The nanobody in this design run covers a patch of a response regulator formed by two helices and the loops beside them. Leucine, alanine, methionine and tyrosine give the patch a largely hydrophobic middle, with polar and charged side chains around the edge.

Target: MVISADNLNLPQASESRRRVLIAEDEILIRMDIADTLREQGWEVVEAGTADDALAVLARDQQLEMVLTDVHMPGSHTGLDLARMVKQSYRHIKVAVMSGQHRPSDDDRNLFDLFLQKPVPNIVSALSPLADNIDD

Starting nanobody: EVQLLESGGGEVQPGGSLRLSCAASGFISDKDIQHWYRQAPGKQREWVSTIYGNGFAVYAESVKGRFTISRDNAKNTLYLQMSSLRAEDTAVYYCARATPENPRRPVWGQGTLVTVKP

Computed backbone of the complex, before any changes:
Amino acid sequence: MVISADNLNLPQASESRRRVLIAEDEILIRMDIADTLREQGWEVVEAGTADDALAVLARDQQLEMVLTDVHMPGSHTGLDLARMVKQSYRHIKVAVMSGQHRPSDDDRNLFDLFLQKPVPNIVSALSPLADNIDD
Amino acid sequence: EVQLLESGGGEVQPGGSLRLSCAASGFISDKDIQHWYRQAPGKQREWVSTIYGNGFAVYAESVKGRFTISRDNAKNTLYLQMSSLRAEDTAVYYCARATPENPRRPVWGQGTLVTVKP
Repeated sequence: MVISADNLNLPQASESRRRVLIAEDEILIRMDIADTLREQGWEVVEAGTADDALAVLARDQQLEMVLTDVHMPGSHTGLDLARMVKQSYRHIKVAVMSGQHRPSDDDRNLFDLFLQKPVPNIVSALSPLADNIDD
Repeated sequence: EVQLLESGGGEVQPGGSLRLSCAASGFISDKDIQHWYRQAPGKQREWVSTIYGNGFAVYAESVKGRFTISRDNAKNTLYLQMSSLRAEDTAVYYCARATPENPRRPVWGQGTLVTVKP
């Protein structure tokens, strides 16, 4: 498509794309969140386990945020993932989501944002955290 | 500045094993992120494996089950145990190490050649 803004005299803006890794084991929940964010222009990478998420983080140099479910099956939990991101990628913002009450005080330093499920508007919930990445 | 030196490469028959080592000069934090990459002739550099500060290890799908990353912090050395080697594993293998503050700006070694004979 060659429809350009040449006749509209629009400035050429520098664009920083919001790139998030979603770690969620329930496929339908993960797809719904990913689709919703993609509709709003976010770049979304998906992982179904904490191990897969850490493999993505190891090879994807453009990630700015991780959204993880607290409870995932397997050898590592979402809180384990959050801990690893905070320890290994200090520039990446971490949001955790859970169907239970907020994690304990001992776990508060593992994330920048806590979301109680259900999250009715994931874009609105994550946007303040994404805006703080450019600080 | 930390310098990294790989060793242990060489020629091996299909199905064989090799252990690569990466010795670091200077101080390395136990929080550092350590990697193996490889580059086959004419191809882009490819991620192989990563070990995180707490010992979590992750692998590219192409090597999972055949390669094991490990480290010895007392010797300041990173390892890659390779087994069940295949012709497609032929490449120059590089180690890399980054701090949590700059995970996208690793220090790279010079590489060690692994050749799996046809």

Numbering runs sequentially along each chain, without an antibody scheme. The nanobody's CDR2 loop lies across target L54, A55, A58 and M84, its CDR1 meets target S88 and Y89, and its CDR3 reaches the target loops around Q61 and R90. All structures and outcomes here come from computation, not experiment.

## Round 1: Position 104

With R to V at position 104, predicted affinity holds steady. In CDR3, R104 hydrogen-bonds to target H91 and the backbone of target Q61 and L63, whereas valine only rests against Q61. Those bonds seem dispensable, but without a gain, the starting design stays.

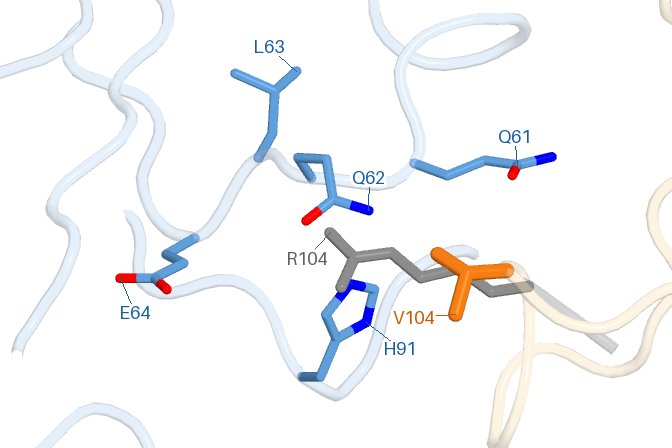
R to V at position 104 near target Q61, L63 and H91, with the old side chain gray, the new one orange and target residues blue. Each close-up shows one of several predicted models, with close polar atoms joined by dashes; the description keeps to bonds found in a majority of the models.

## Round 2: Positions 31 and 56

Taken together, K to L at position 31 and F to V at position 56 are predicted to favor binding. In CDR1, L31 grazes target R90, where lysine had no stable contact. In CDR2, the smaller V56 keeps target H76 and M84 but gives up L54. Either mutation could be responsible, and both enter the best design so far.

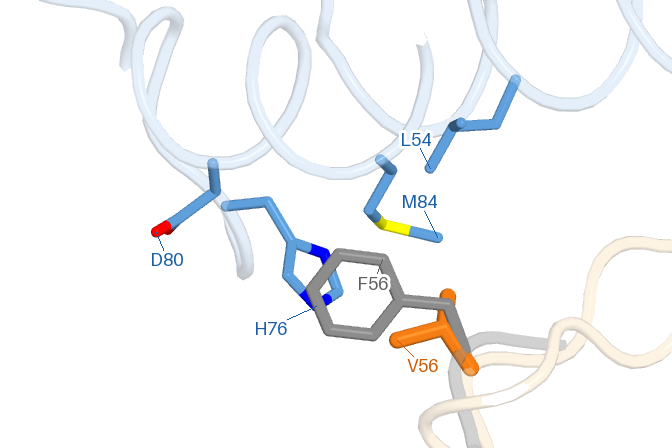
F to V at position 56, beside target L54, H76 and M84.

## Round 3: Position 104

The sequence containing R to L at position 104 is predicted to bind far more loosely. Like valine, leucine touches only target Q61, but now nanobody P100 also loses its packing and backbone hydrogen bond with target R90, and nanobody P103 loses target H91. Leucine may unsettle the wider CDR3 loop.

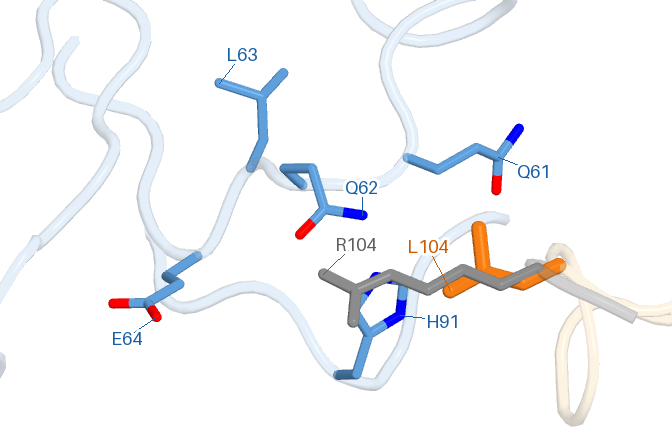
R to L at position 104, beside target Q61, L63 and H91.

## Round 4: Positions 100 and 103

P to N at both positions 100 and 103 makes for a worse predicted binder. N100 hydrogen-bonds to the backbone of target Q87 but loses target R90. N103 hydrogen-bonds to target Q61 but loses target H91, and nanobody R104 stops packing against Q61. The new bonds apparently cannot replace the prolines' fit or stiffness.

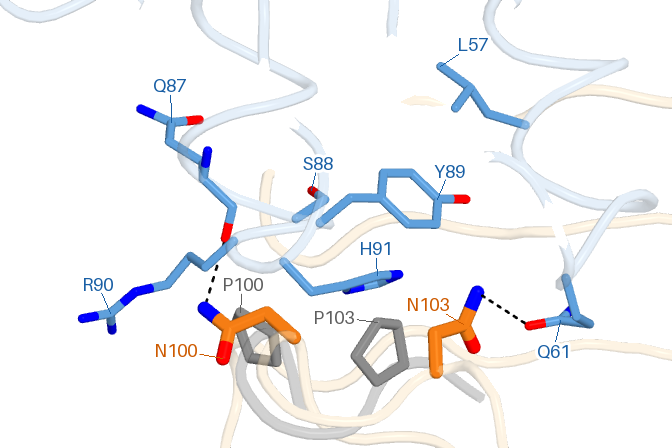
P to N at positions 100 and 103, among target Q61, Q87, R90 and H91.

## Round 5: Positions 52 and 101

The variant with Y to I at position 52 and E to Q at position 101 is expected to bind far worse. It cannot be placed reliably on the target. In CDR2, Y52 had spanned target L54, M84, S88 and Y89, while E101 in CDR3 formed a salt bridge with target R90. Either loss could matter.

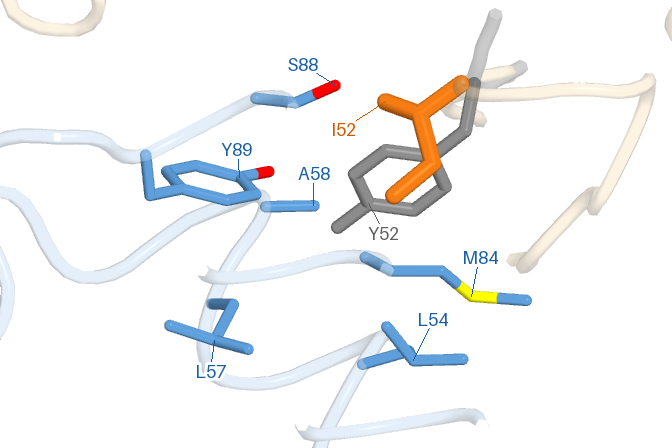
Y to I at position 52, among target L54, M84, S88 and Y89.

## Round 6: Position 58

With V to W at position 58, predicted affinity drops sharply, and no dependable binding arrangement emerges. V58 in CDR2 sits against target L54 and A55, where tryptophan's double ring may be too bulky.

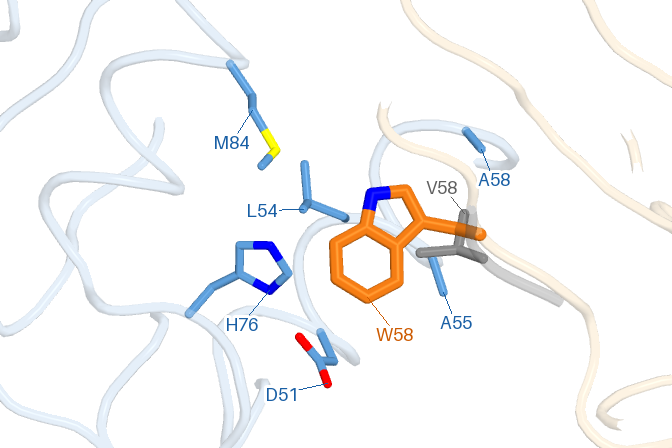
V to W at position 58, beside target L54 and A55.

## Round 7: Positions 59 and 100

As a pair, Y to I at position 59 and P to L at position 100 strongly disfavor modelled binding. Neither residue at 59 in CDR2 makes lasting target contact. L100 still touches target R90, but loses the backbone hydrogen bond to it and the packing against target Q87 and S88. That points toward position 100, though an indirect effect from 59 remains possible.

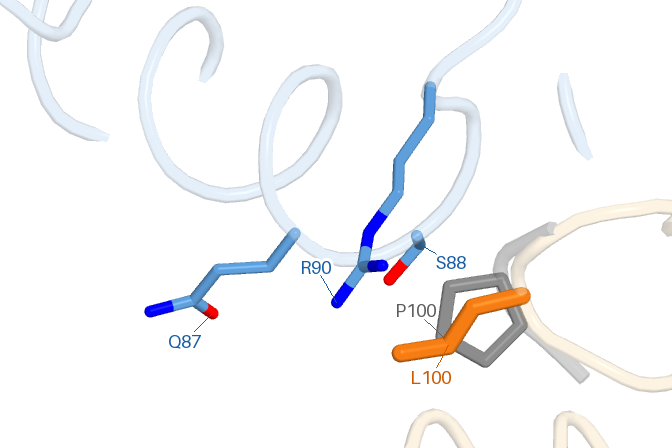
P to L at position 100, beside target Q87, S88 and R90.

## Round 8: Positions 50 and 59

The sequence containing T to Q at position 50 and Y to N at position 59 is computed to bind much more loosely, and its placement is uncertain. T50 in CDR2 had rested on target A58. The longer glutamine may crowd that spot, or losing Y59 may weaken the loop's own support.

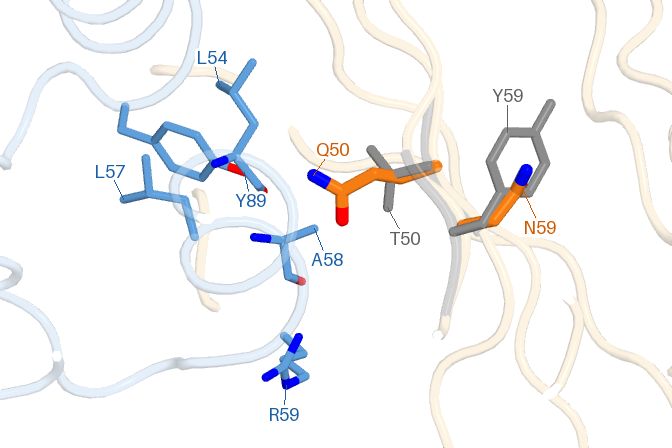
T to Q at position 50 and Y to N at position 59, overlaid on the earlier pose near target A58 and R59.

## Round 9: Position 104

R to S at position 104 makes for an essentially unchanged binder in the prediction. Serine keeps packing and a backbone hydrogen bond with target Q61, while letting go of target L63 and H91. Arginine's reach again looks optional, although R104 stays in the best design so far.

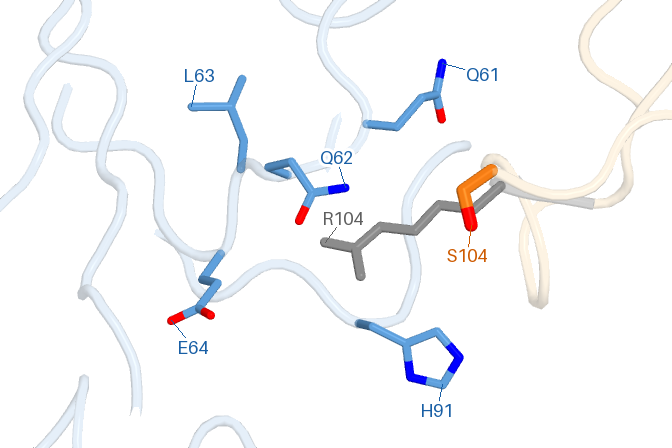
R to S at position 104, beside target Q61, L63 and H91.

## Round 10: Positions 50 and 58

The variant with T to K at position 50 and V to D at position 58 is expected to bind far worse, and yields no trustworthy complex. Both mutations bring charge to a nonpolar stretch, target L54, A55 and A58. Burying either charge is plausibly costly.

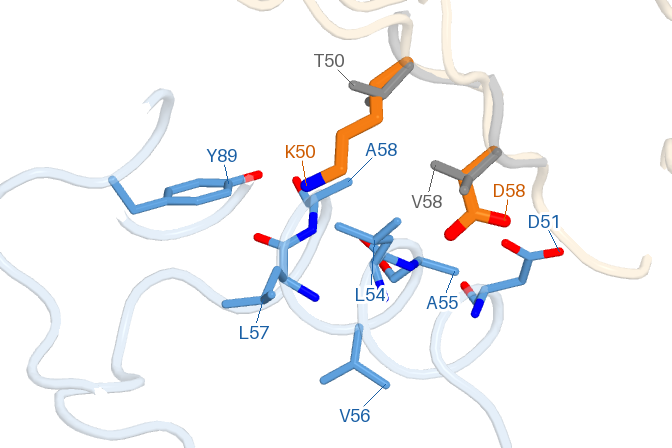
T to K at position 50 and V to D at position 58, overlaid on the earlier pose near target L54, A55 and A58.

## Round 11: Position 54

With N to D at position 54, predicted affinity falls steeply, leaving no well-defined binding mode. The nanobody's N54, in CDR2, lies against target M84. Aspartate has almost the same shape, so the likely problem is its negative charge beside that hydrophobic side chain.

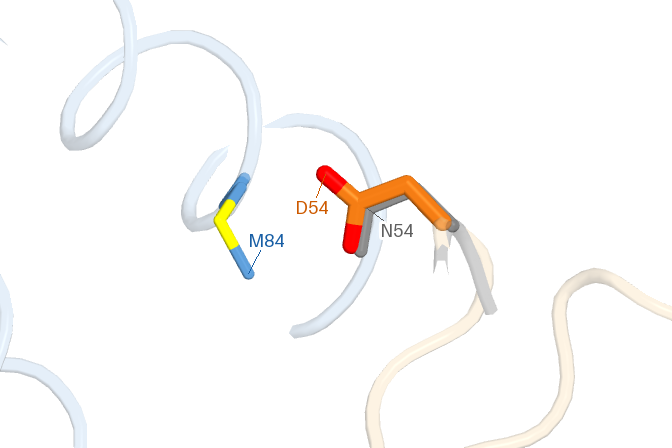
N to D at position 54, overlaid on the earlier pose beside target M84.

## Round 12: Positions 52 and 104

Taken together, Y to V at position 52 and R to L at position 104 are predicted to disfavor binding heavily. No reliable complex emerges. Valine probably cannot bridge the two target helices as Y52 does, but L104 is already damaging alone, so valine's share is unknown.

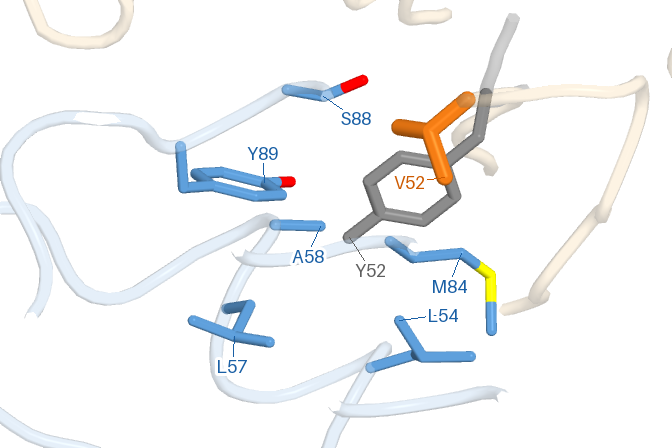
Y to V at position 52, among target L54, M84, S88 and Y89.

## Round 13: Position 33

The sequence containing I to M at position 33 is predicted to bind more tightly, and becomes the best design so far. Both CDR1 side chains touch target S88 and Y89, so the contacts alone don't explain the gain. Unbranched methionine may settle against them more easily.

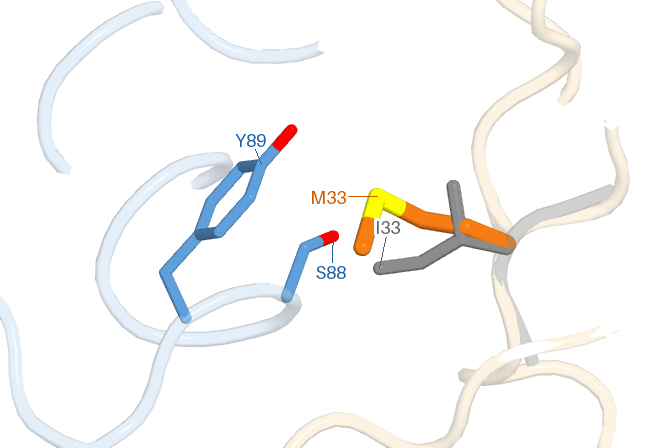
I to M at position 33, beside target S88 and Y89.

## Round 14: Position 52

Y to F at position 52 makes for a binder of about the same predicted strength. Phenylalanine retains packing against target L54, M84 and S88, but loses target Y89 and both hydrogen bonds, to Y89 and the L54 backbone. The ring therefore seems more important than its hydroxyl. Y52 is kept.

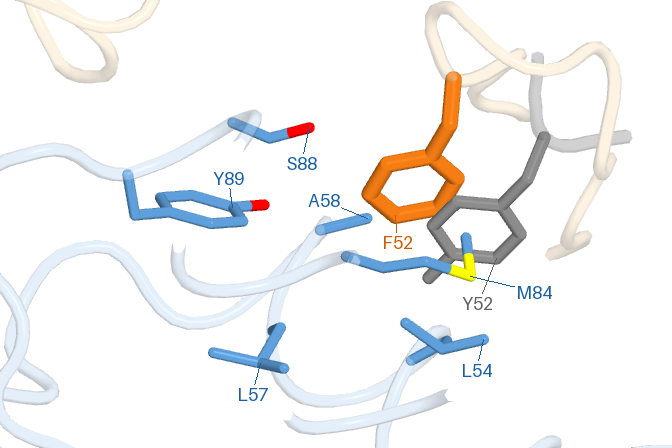
Y to F at position 52, among target L54, M84, S88 and Y89.

## Round 15: Positions 33 and 103

The variant with M to L at position 33 and P to Y at position 103 is expected to bind better. L33 keeps target S88 and Y89. P103 by now touches only target Y89, whereas tyrosine also reaches target H91 and I92. That broader packing may explain the gain, though neither mutation is tested alone. Both carry forward.

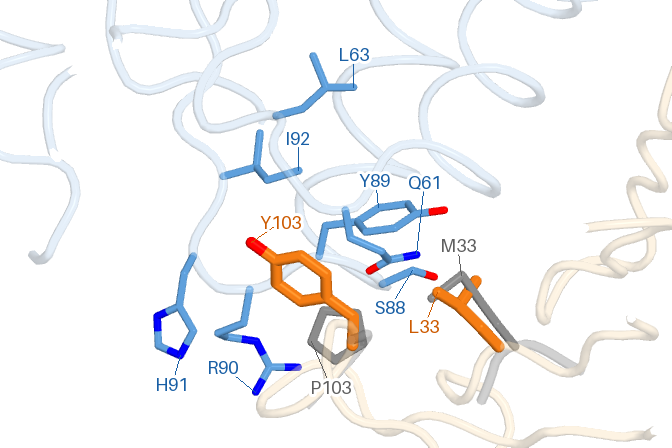
M to L at position 33 and P to Y at position 103, near target S88, Y89, H91 and I92.

## Round 16: Positions 56 and 58

With V to N at position 56 and V to Y at position 58, predicted affinity goes down. N56 trades packing against target H76 and M84 for a hydrogen bond to H76. Y58 keeps target L54 and A55 and adds packing and a hydrogen bond with target D51, but the nanobody's framework residue W47 loses A55. The lost nonpolar contact may outweigh these additions.

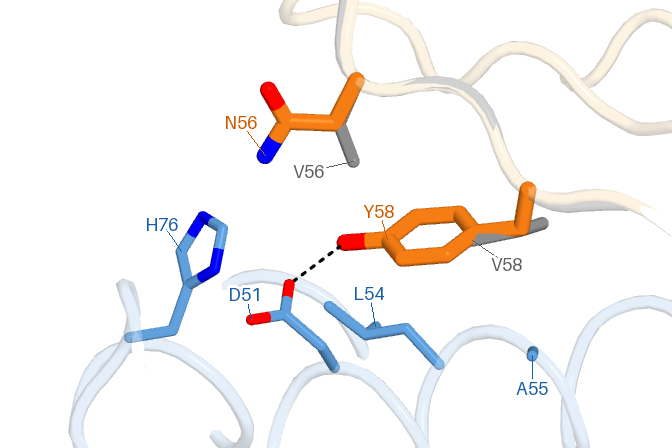
V to N at position 56 and V to Y at position 58 near target D51, A55 and H76, with the old binder overlaid on the new pose.

## Round 17: Position 52

Taken on its own, Y to K at position 52 strongly disfavors predicted binding, and the nanobody finds no convincing placement. A flexible, charged lysine is presumably a poor substitute for a flat ring among target L54, M84 and Y89.

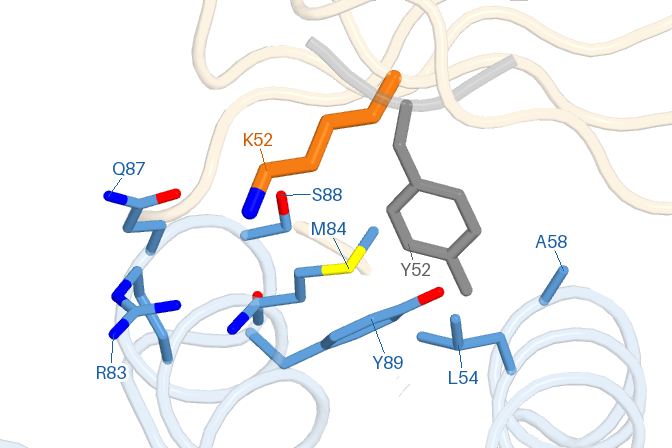
Y to K at position 52, overlaid on the earlier pose among target L54, M84, S88 and Y89.

## What this target wants

The best design overall comes from round 15 and is predicted to bind far better than the start. It carries K to L at position 31, I to L at position 33, F to V at position 56 and P to Y at position 103.

Final nanobody: EVQLLESGGGEVQPGGSLRLSCAASGFISDLDLQHWYRQAPGKQREWVSTIYGNGVAVYAESVKGRFTISRDNAKNTLYLQMSSLRAEDTAVYYCARATPENYRRPVWGQGTLVTVKP

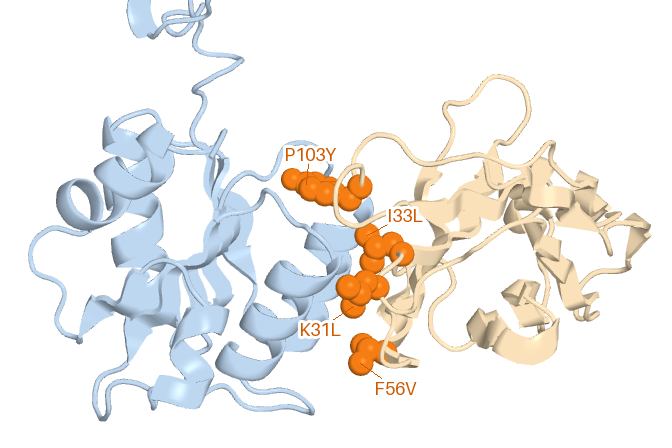
The whole final complex, with the target pale blue, the nanobody pale orange and side chains that differ from the start as orange spheres.

The predictions favor an aromatic ring at nanobody position 52, bridging target L54 and M84, surrounded by compact, uncharged residues: T50, N54, V56 and V58. In CDR1, they favor methionine or leucine at 33 against target S88 and Y89, alongside L31, which ends up touching target Q87 and making a backbone hydrogen bond with S88. In CDR3, the favored design holds target R90 with P100 and E101 and lays Y103 across target Y89, H91 and I92. The evidence for 31, 50, 56, 100, 101 and 103 comes only from paired mutations.

The predictions argue against charge in the CDR2 contact patch, bulky rings at 58, and leucine at 104, even though valine and serine are tolerated there. On this surface, they generally favor preserving close packing over trading it for extra hydrogen bonds.